The binder covered a largely nonpolar patch of β-strands, rimmed by loops bearing charged side chains, on a DUF2190 domain-containing protein from Betaproteobacteria. Every structure and every effect on binding described here was computed, not measured.

The target sequence was: MANTLLNKNYTAGGAINPYRIVKPGSNDGEVVQAAAATDSLMGVCESVGPASGERCDIVKSGIADLEFAGVVTRGGPVTSDADGKGVAAAPAAGANVRIIGFAEVTTAPGDIAPVLIAPGTMQG

The starting design, a helical minibinder of 70 residues, was: SEAARMAELERVSREIQALIREIKQRFPKDKDLVGLANGVGAMISKGPSVENLQSFRNIKAALEALIAAR

In the starting model, binder Leu36, Val40 and Met43 of helix 2 and Ile59 of helix 3 gathered around target Phe102, while binder Leu36, Ala62 and Leu66 met target Leu116. At the rim, binder Asp32 formed a salt bridge with target Arg74. Each variant was made from, and compared with, the best design so far, termed the parent.

Mutating Lys31 to Trp in helix 2 gave a far poorer predicted binder. Both side chains only grazed target Arg74, so the indole found no new partner, while binder Asp32 and Leu36 lost their packing against target Glu104.

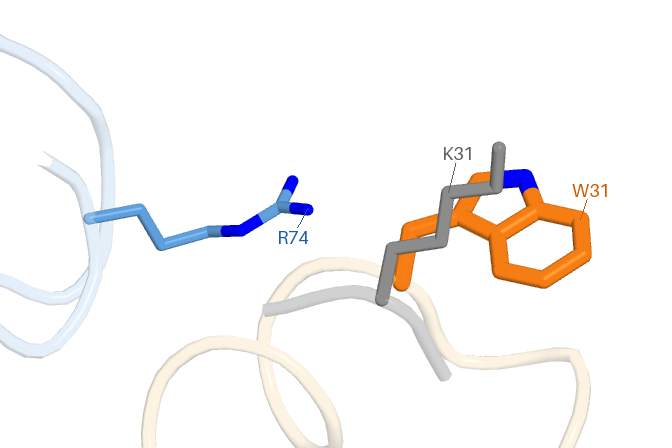
Lys31 to Trp beside target Arg74, with the old side chain in gray, the new one in orange and target residues in blue. Each close-up shows one of several predicted models, with close polar atoms joined by dashes; only those that persist from model to model count as bonds in the text.

Changing Arg70 to Asn at the binder's C-terminus left predicted affinity about the same, and the parent was retained. The arginine's glancing contact with target Glu104 disappeared, which suggested that it had contributed little.

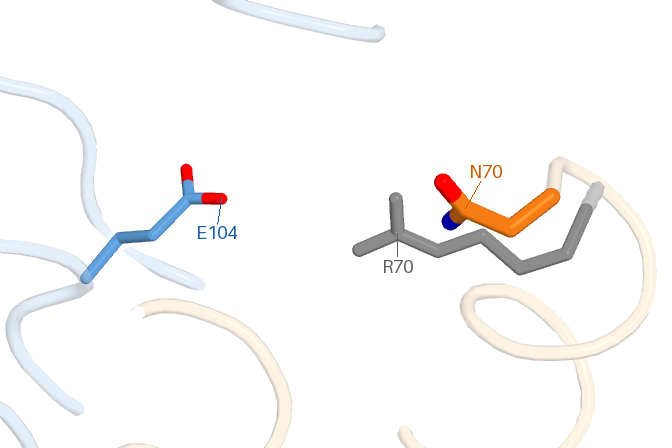
Arg70 to Asn, shown with target Glu104.

When Val40 to Trp in helix 2 was combined with Leu66 to Phe in helix 3, predicted affinity fell sharply. The valine had rested on target Phe102 and the leucine on target Ile63 and Leu116, but the variant could not be placed reliably. The larger rings may have crowded the interface, although neither mutation could be blamed separately.

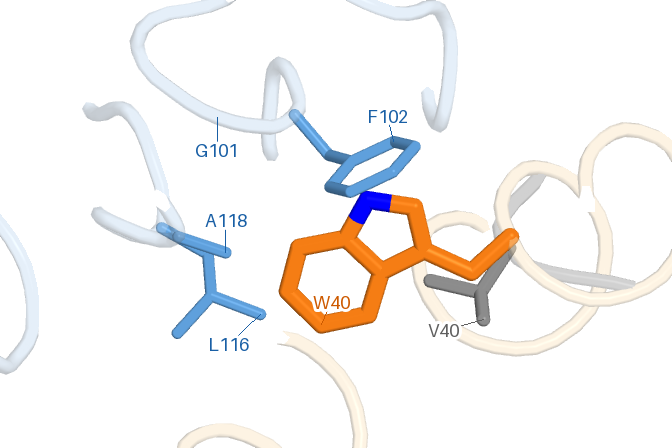
Val40 to Trp, with the variant laid onto the parent's pose beside target Gly101, Phe102, Leu116 and Ala118.

The helix 2 variant Gly35 to Gln was a much poorer predicted binder. Glycine had lain just within reach of target Arg74 and Gly75. Glutamine pressed against Arg74, as binder Asp32 now did too, at the expense of the aspartate's contact with target Glu104. A side chain here may have obstructed the close approach of the helix.

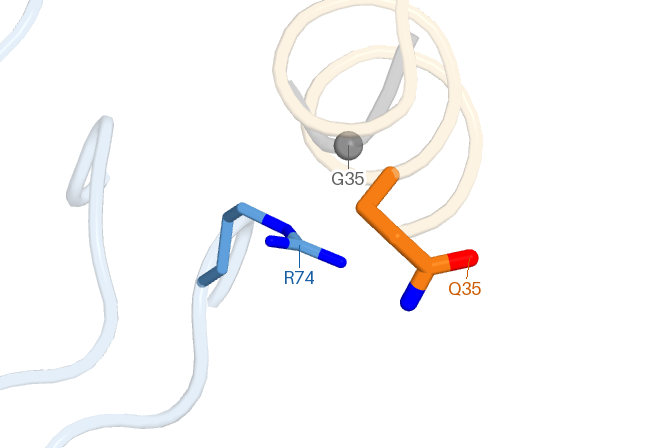
Gly35 to Gln next to target Arg74.

Predicted affinity fell with Val40 to Leu in helix 2, made together with Glu51 to Thr in the following loop. Leucine kept the contact with target Phe102, threonine lost the glutamate's faint contacts with target Asn96 and Gln123, and binder Met43 exchanged target Ile99 for Pro77. Extra bulk at position 40 may have disturbed its neighbour, but the two effects were not separated.

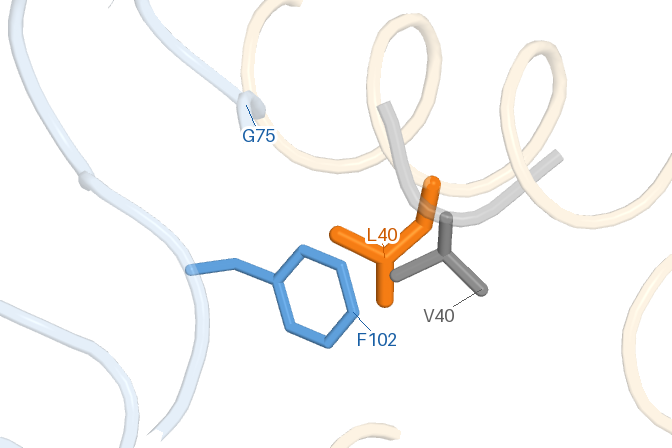
Val40 to Leu, shown with target Gly75 and Phe102.

Leu66 to Ile, in helix 3, produced a poorer predicted binder. Leucine had reached both Ile63 and Leu116 of the target, whereas isoleucine, which branches closer to the backbone, reached only Ile63. Losing that contact without gaining another plausibly accounted for the decline.

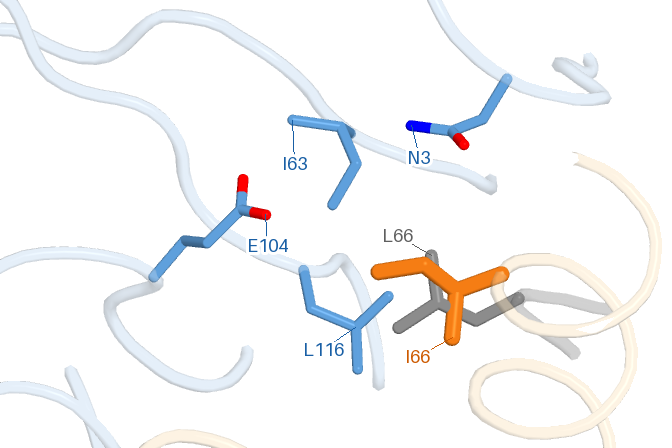
Leu66 to Ile among target Asn3, Ile63, Glu104 and Leu116.

Near the start of helix 3, Ser55 to Pro caused predicted affinity to fall steeply. Serine had sat against target Gly120 and hydrogen-bonded to the backbone of target Thr121; with proline, no dependable binding arrangement emerged. Proline lacks both a hydroxyl and a backbone NH, and probably could not sustain this polar attachment.

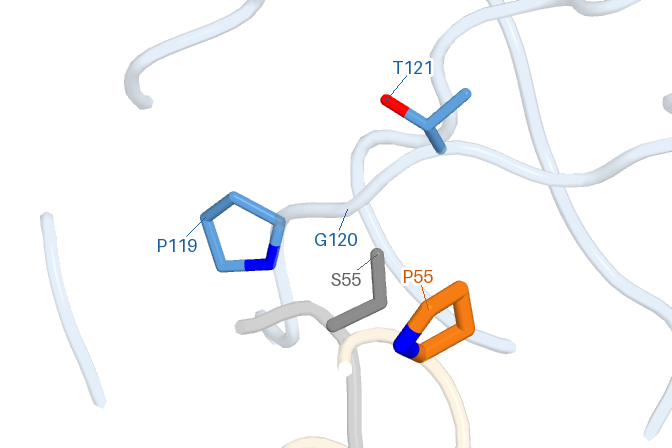
Ser55 to Pro alongside target Pro119, Gly120 and Thr121.

Gly41 to Ala, in helix 2, made no appreciable difference to predicted affinity and was not retained. Neither residue was in persistent contact with the target, so the added methyl group apparently had nothing to gain or disturb there.

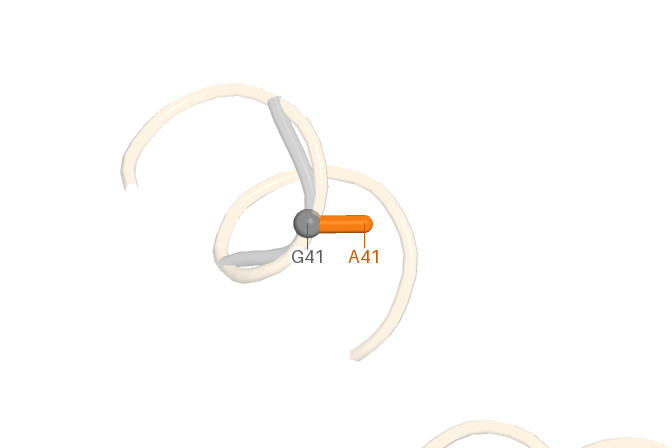
Gly41 to Ala, with no target residue near enough to be drawn.

With Leu66 to Lys in helix 3, predicted affinity rose, and this variant became the parent. The nonpolar contacts with target Ile63 and Leu116 gave way to a salt bridge with target Glu104, and the binder shifted. Binder Ser55 and Ile59 now met target Ala118, and Ser55 hydrogen-bonded to the backbone of target Pro119, although binder Leu36 left target Phe102. Binder Asp32 also drew away from the like charge of Glu104. Both the more favorable charge pairing and the new seating may have contributed.

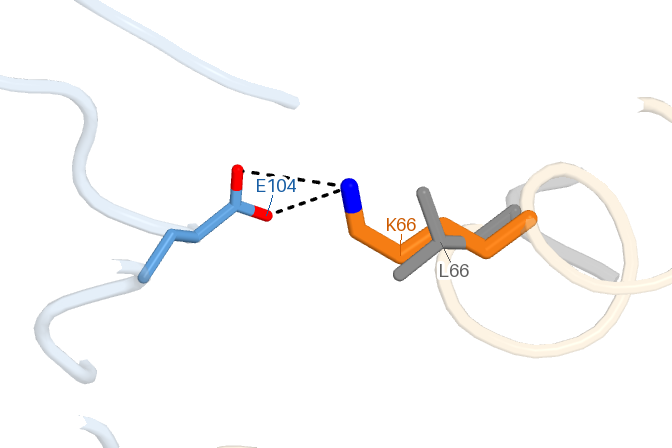
Leu66 to Lys near target Glu104, with the old binder laid onto the new pose.

Pairing Arg14 to Lys in helix 1 with Lys66 to Glu in helix 3 gave a better predicted binder, and both mutations were carried forward. Position 14 had no lasting target contact before or after. Glu66 gave up the salt bridge but hydrogen-bonded to target Asn3 and lay against target Ile63; binder Leu36 regained target Phe102, while binder Met43 lost target Met122. The gains may have outweighed the like charge of nearby target Glu104, though a contribution from Lys14 could not be excluded.

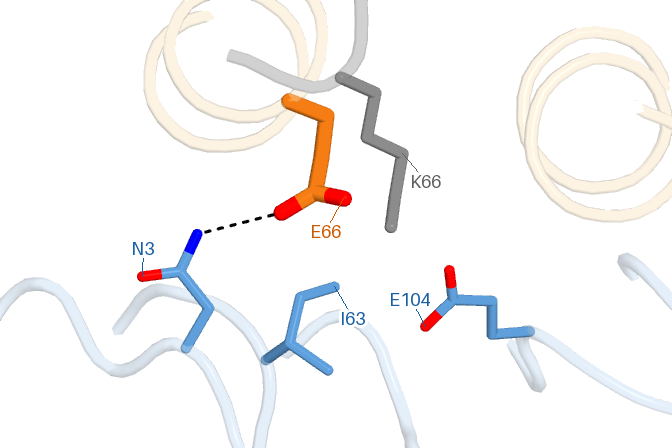
Lys66 to Glu among target Asn3, Ile63 and Glu104.

Shortening Leu63 to Val in helix 3 yielded a far poorer predicted binder. The leucine had only brushed target Leu116, yet the variant had no well-defined position on the target. So marginal a contact did not explain the result; the leucine may instead have supported the binder's own fold.

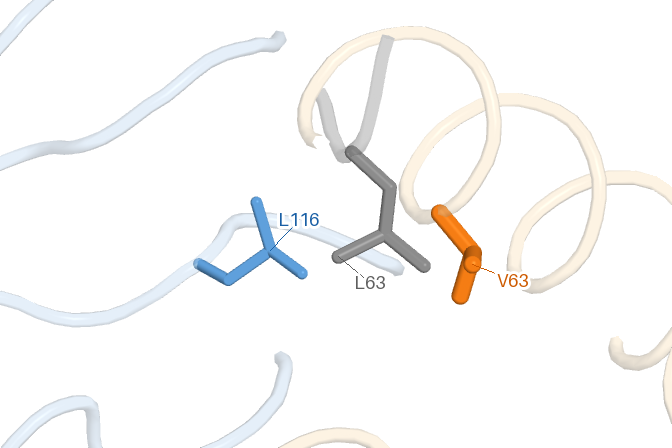
Leu63 to Val beside target Leu116.

Predicted affinity fell markedly on reverting Glu66 to Leu in helix 3. Leucine kept target Ile63 and recovered target Leu116 but could not hydrogen-bond to target Asn3. Binder Asn52 and Ser55 lost their bonds to the target backbone at Thr121, Ala118 and Pro119, and the starting bonds of Ser55 and Asn58 returned. Because Lys14 was unchanged, this comparison isolated a preference for glutamate over leucine, perhaps through the way it seated helix 3.

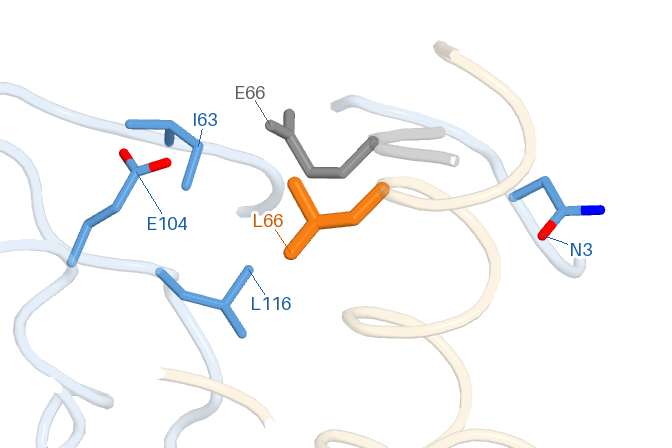
Glu66 to Leu, shown with target Asn3, Ile63, Glu104 and Leu116.

Gly35 to Ala in helix 2 made the design a much poorer predicted binder. The methyl group leaned on target Arg74, which glycine had scarcely reached. Together with the glutamine variant, this suggested that there was too little room for even a small side chain.

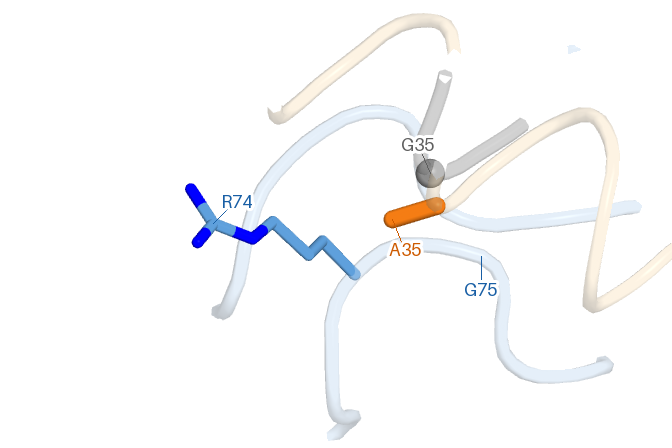
Gly35 to Ala facing target Arg74 and Gly75.

A large fall in predicted affinity followed the mutation of Leu36 to Phe in helix 2. Leucine had fitted among target Phe102, Glu104 and Leu116, whereas the variant gave no trustworthy model of the complex. The rigid ring was probably too large for that space.

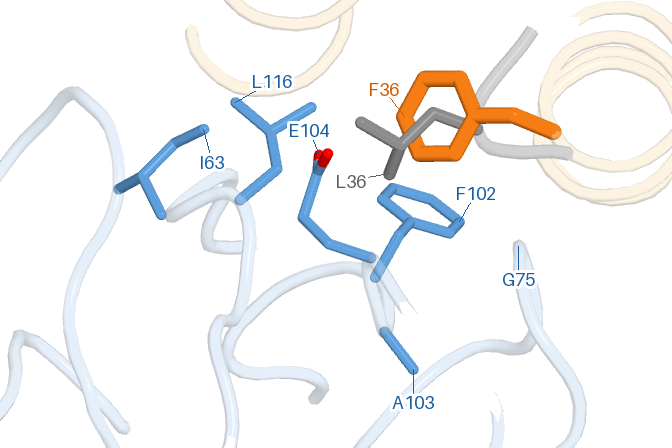
Leu36 to Phe amid target Ile63, Gly75, Phe102, Ala103, Glu104 and Leu116.

Further along helix 2, Met43 to Phe gave a better predicted binder, which became the parent. Both residues contacted target Ile99 and Phe102, so no new partner explained the gain. A flat, less flexible ring may simply have covered these nonpolar side chains more snugly.

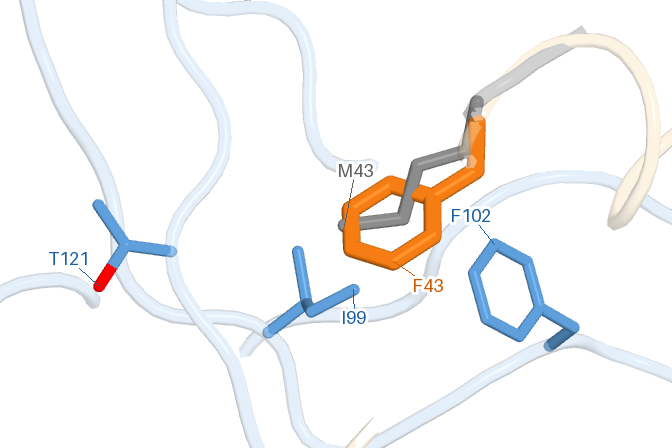
Met43 to Phe with target Ile99, Phe102 and Thr121.

When Asn52 to His, in the loop before helix 3, accompanied Ala65 to Tyr within that helix, predicted affinity fell. Histidine preserved the hydrogen bond to the backbone of target Thr121. Tyrosine traded the alanine's contact with target Leu5 for packing and a hydrogen bond with target Asn3. Binder Asp32 gained target Val105, but binder Leu36 lost target Phe102 and binder Ser55 its bond to target Ala118. These losses may have outweighed the gains, but could not be assigned to either mutation.

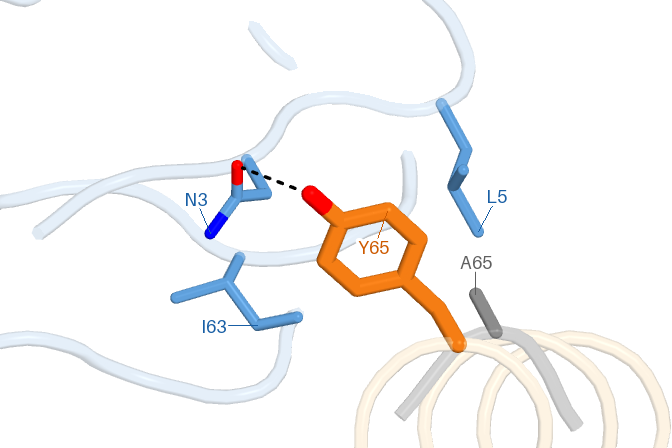
Ala65 to Tyr near target Asn3, Leu5 and Ile63.

The best design overall thus differed from the start by Arg14 to Lys, Met43 to Phe and Leu66 to Glu. It was a far better predicted binder than the starting design, and its interface was modelled with confidence.

Its sequence was: SEAARMAELERVSKEIQALIREIKQRFPKDKDLVGLANGVGAFISKGPSVENLQSFRNIKAALEAEIAAR

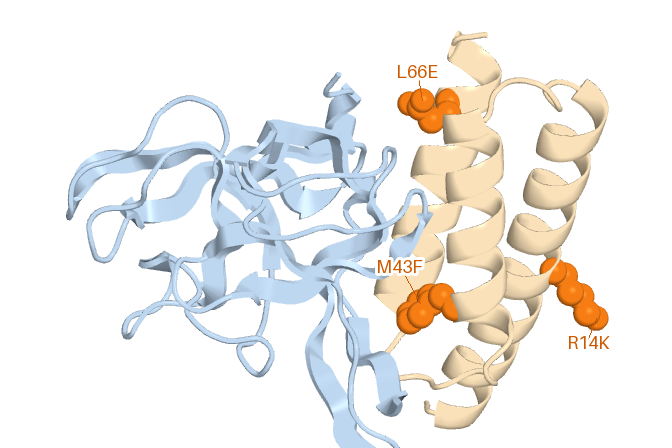
The whole final complex, with the target in pale blue, the binder in pale orange and the side chains that differ from the start as orange spheres.

Overall, the predictions favored a closely fitted nonpolar centre, with binder Leu36, Val40, Phe43 and Ile59 around target Phe102, and small Ala62 and Ala65 against target Leu116 and Leu5. An aromatic ring suited position 43, whereas position 36 did better with leucine. Around this centre they favored polar attachments: binder Asp32 paired with target Arg74, and binder Lys46, Asn52, Ser55 and Asn58 hydrogen-bonded to the target backbone. At position 66, a long, charged side chain able to reach target Asn3 or Glu104 was preferred to an aliphatic one. The changes to avoid were a side chain at Gly35, tryptophan at 31, phenylalanine at 36, proline at 55 and valine in place of Leu63. Larger residues at 40 and 65 also appeared unfavorable, although they were only ever tested alongside a second mutation.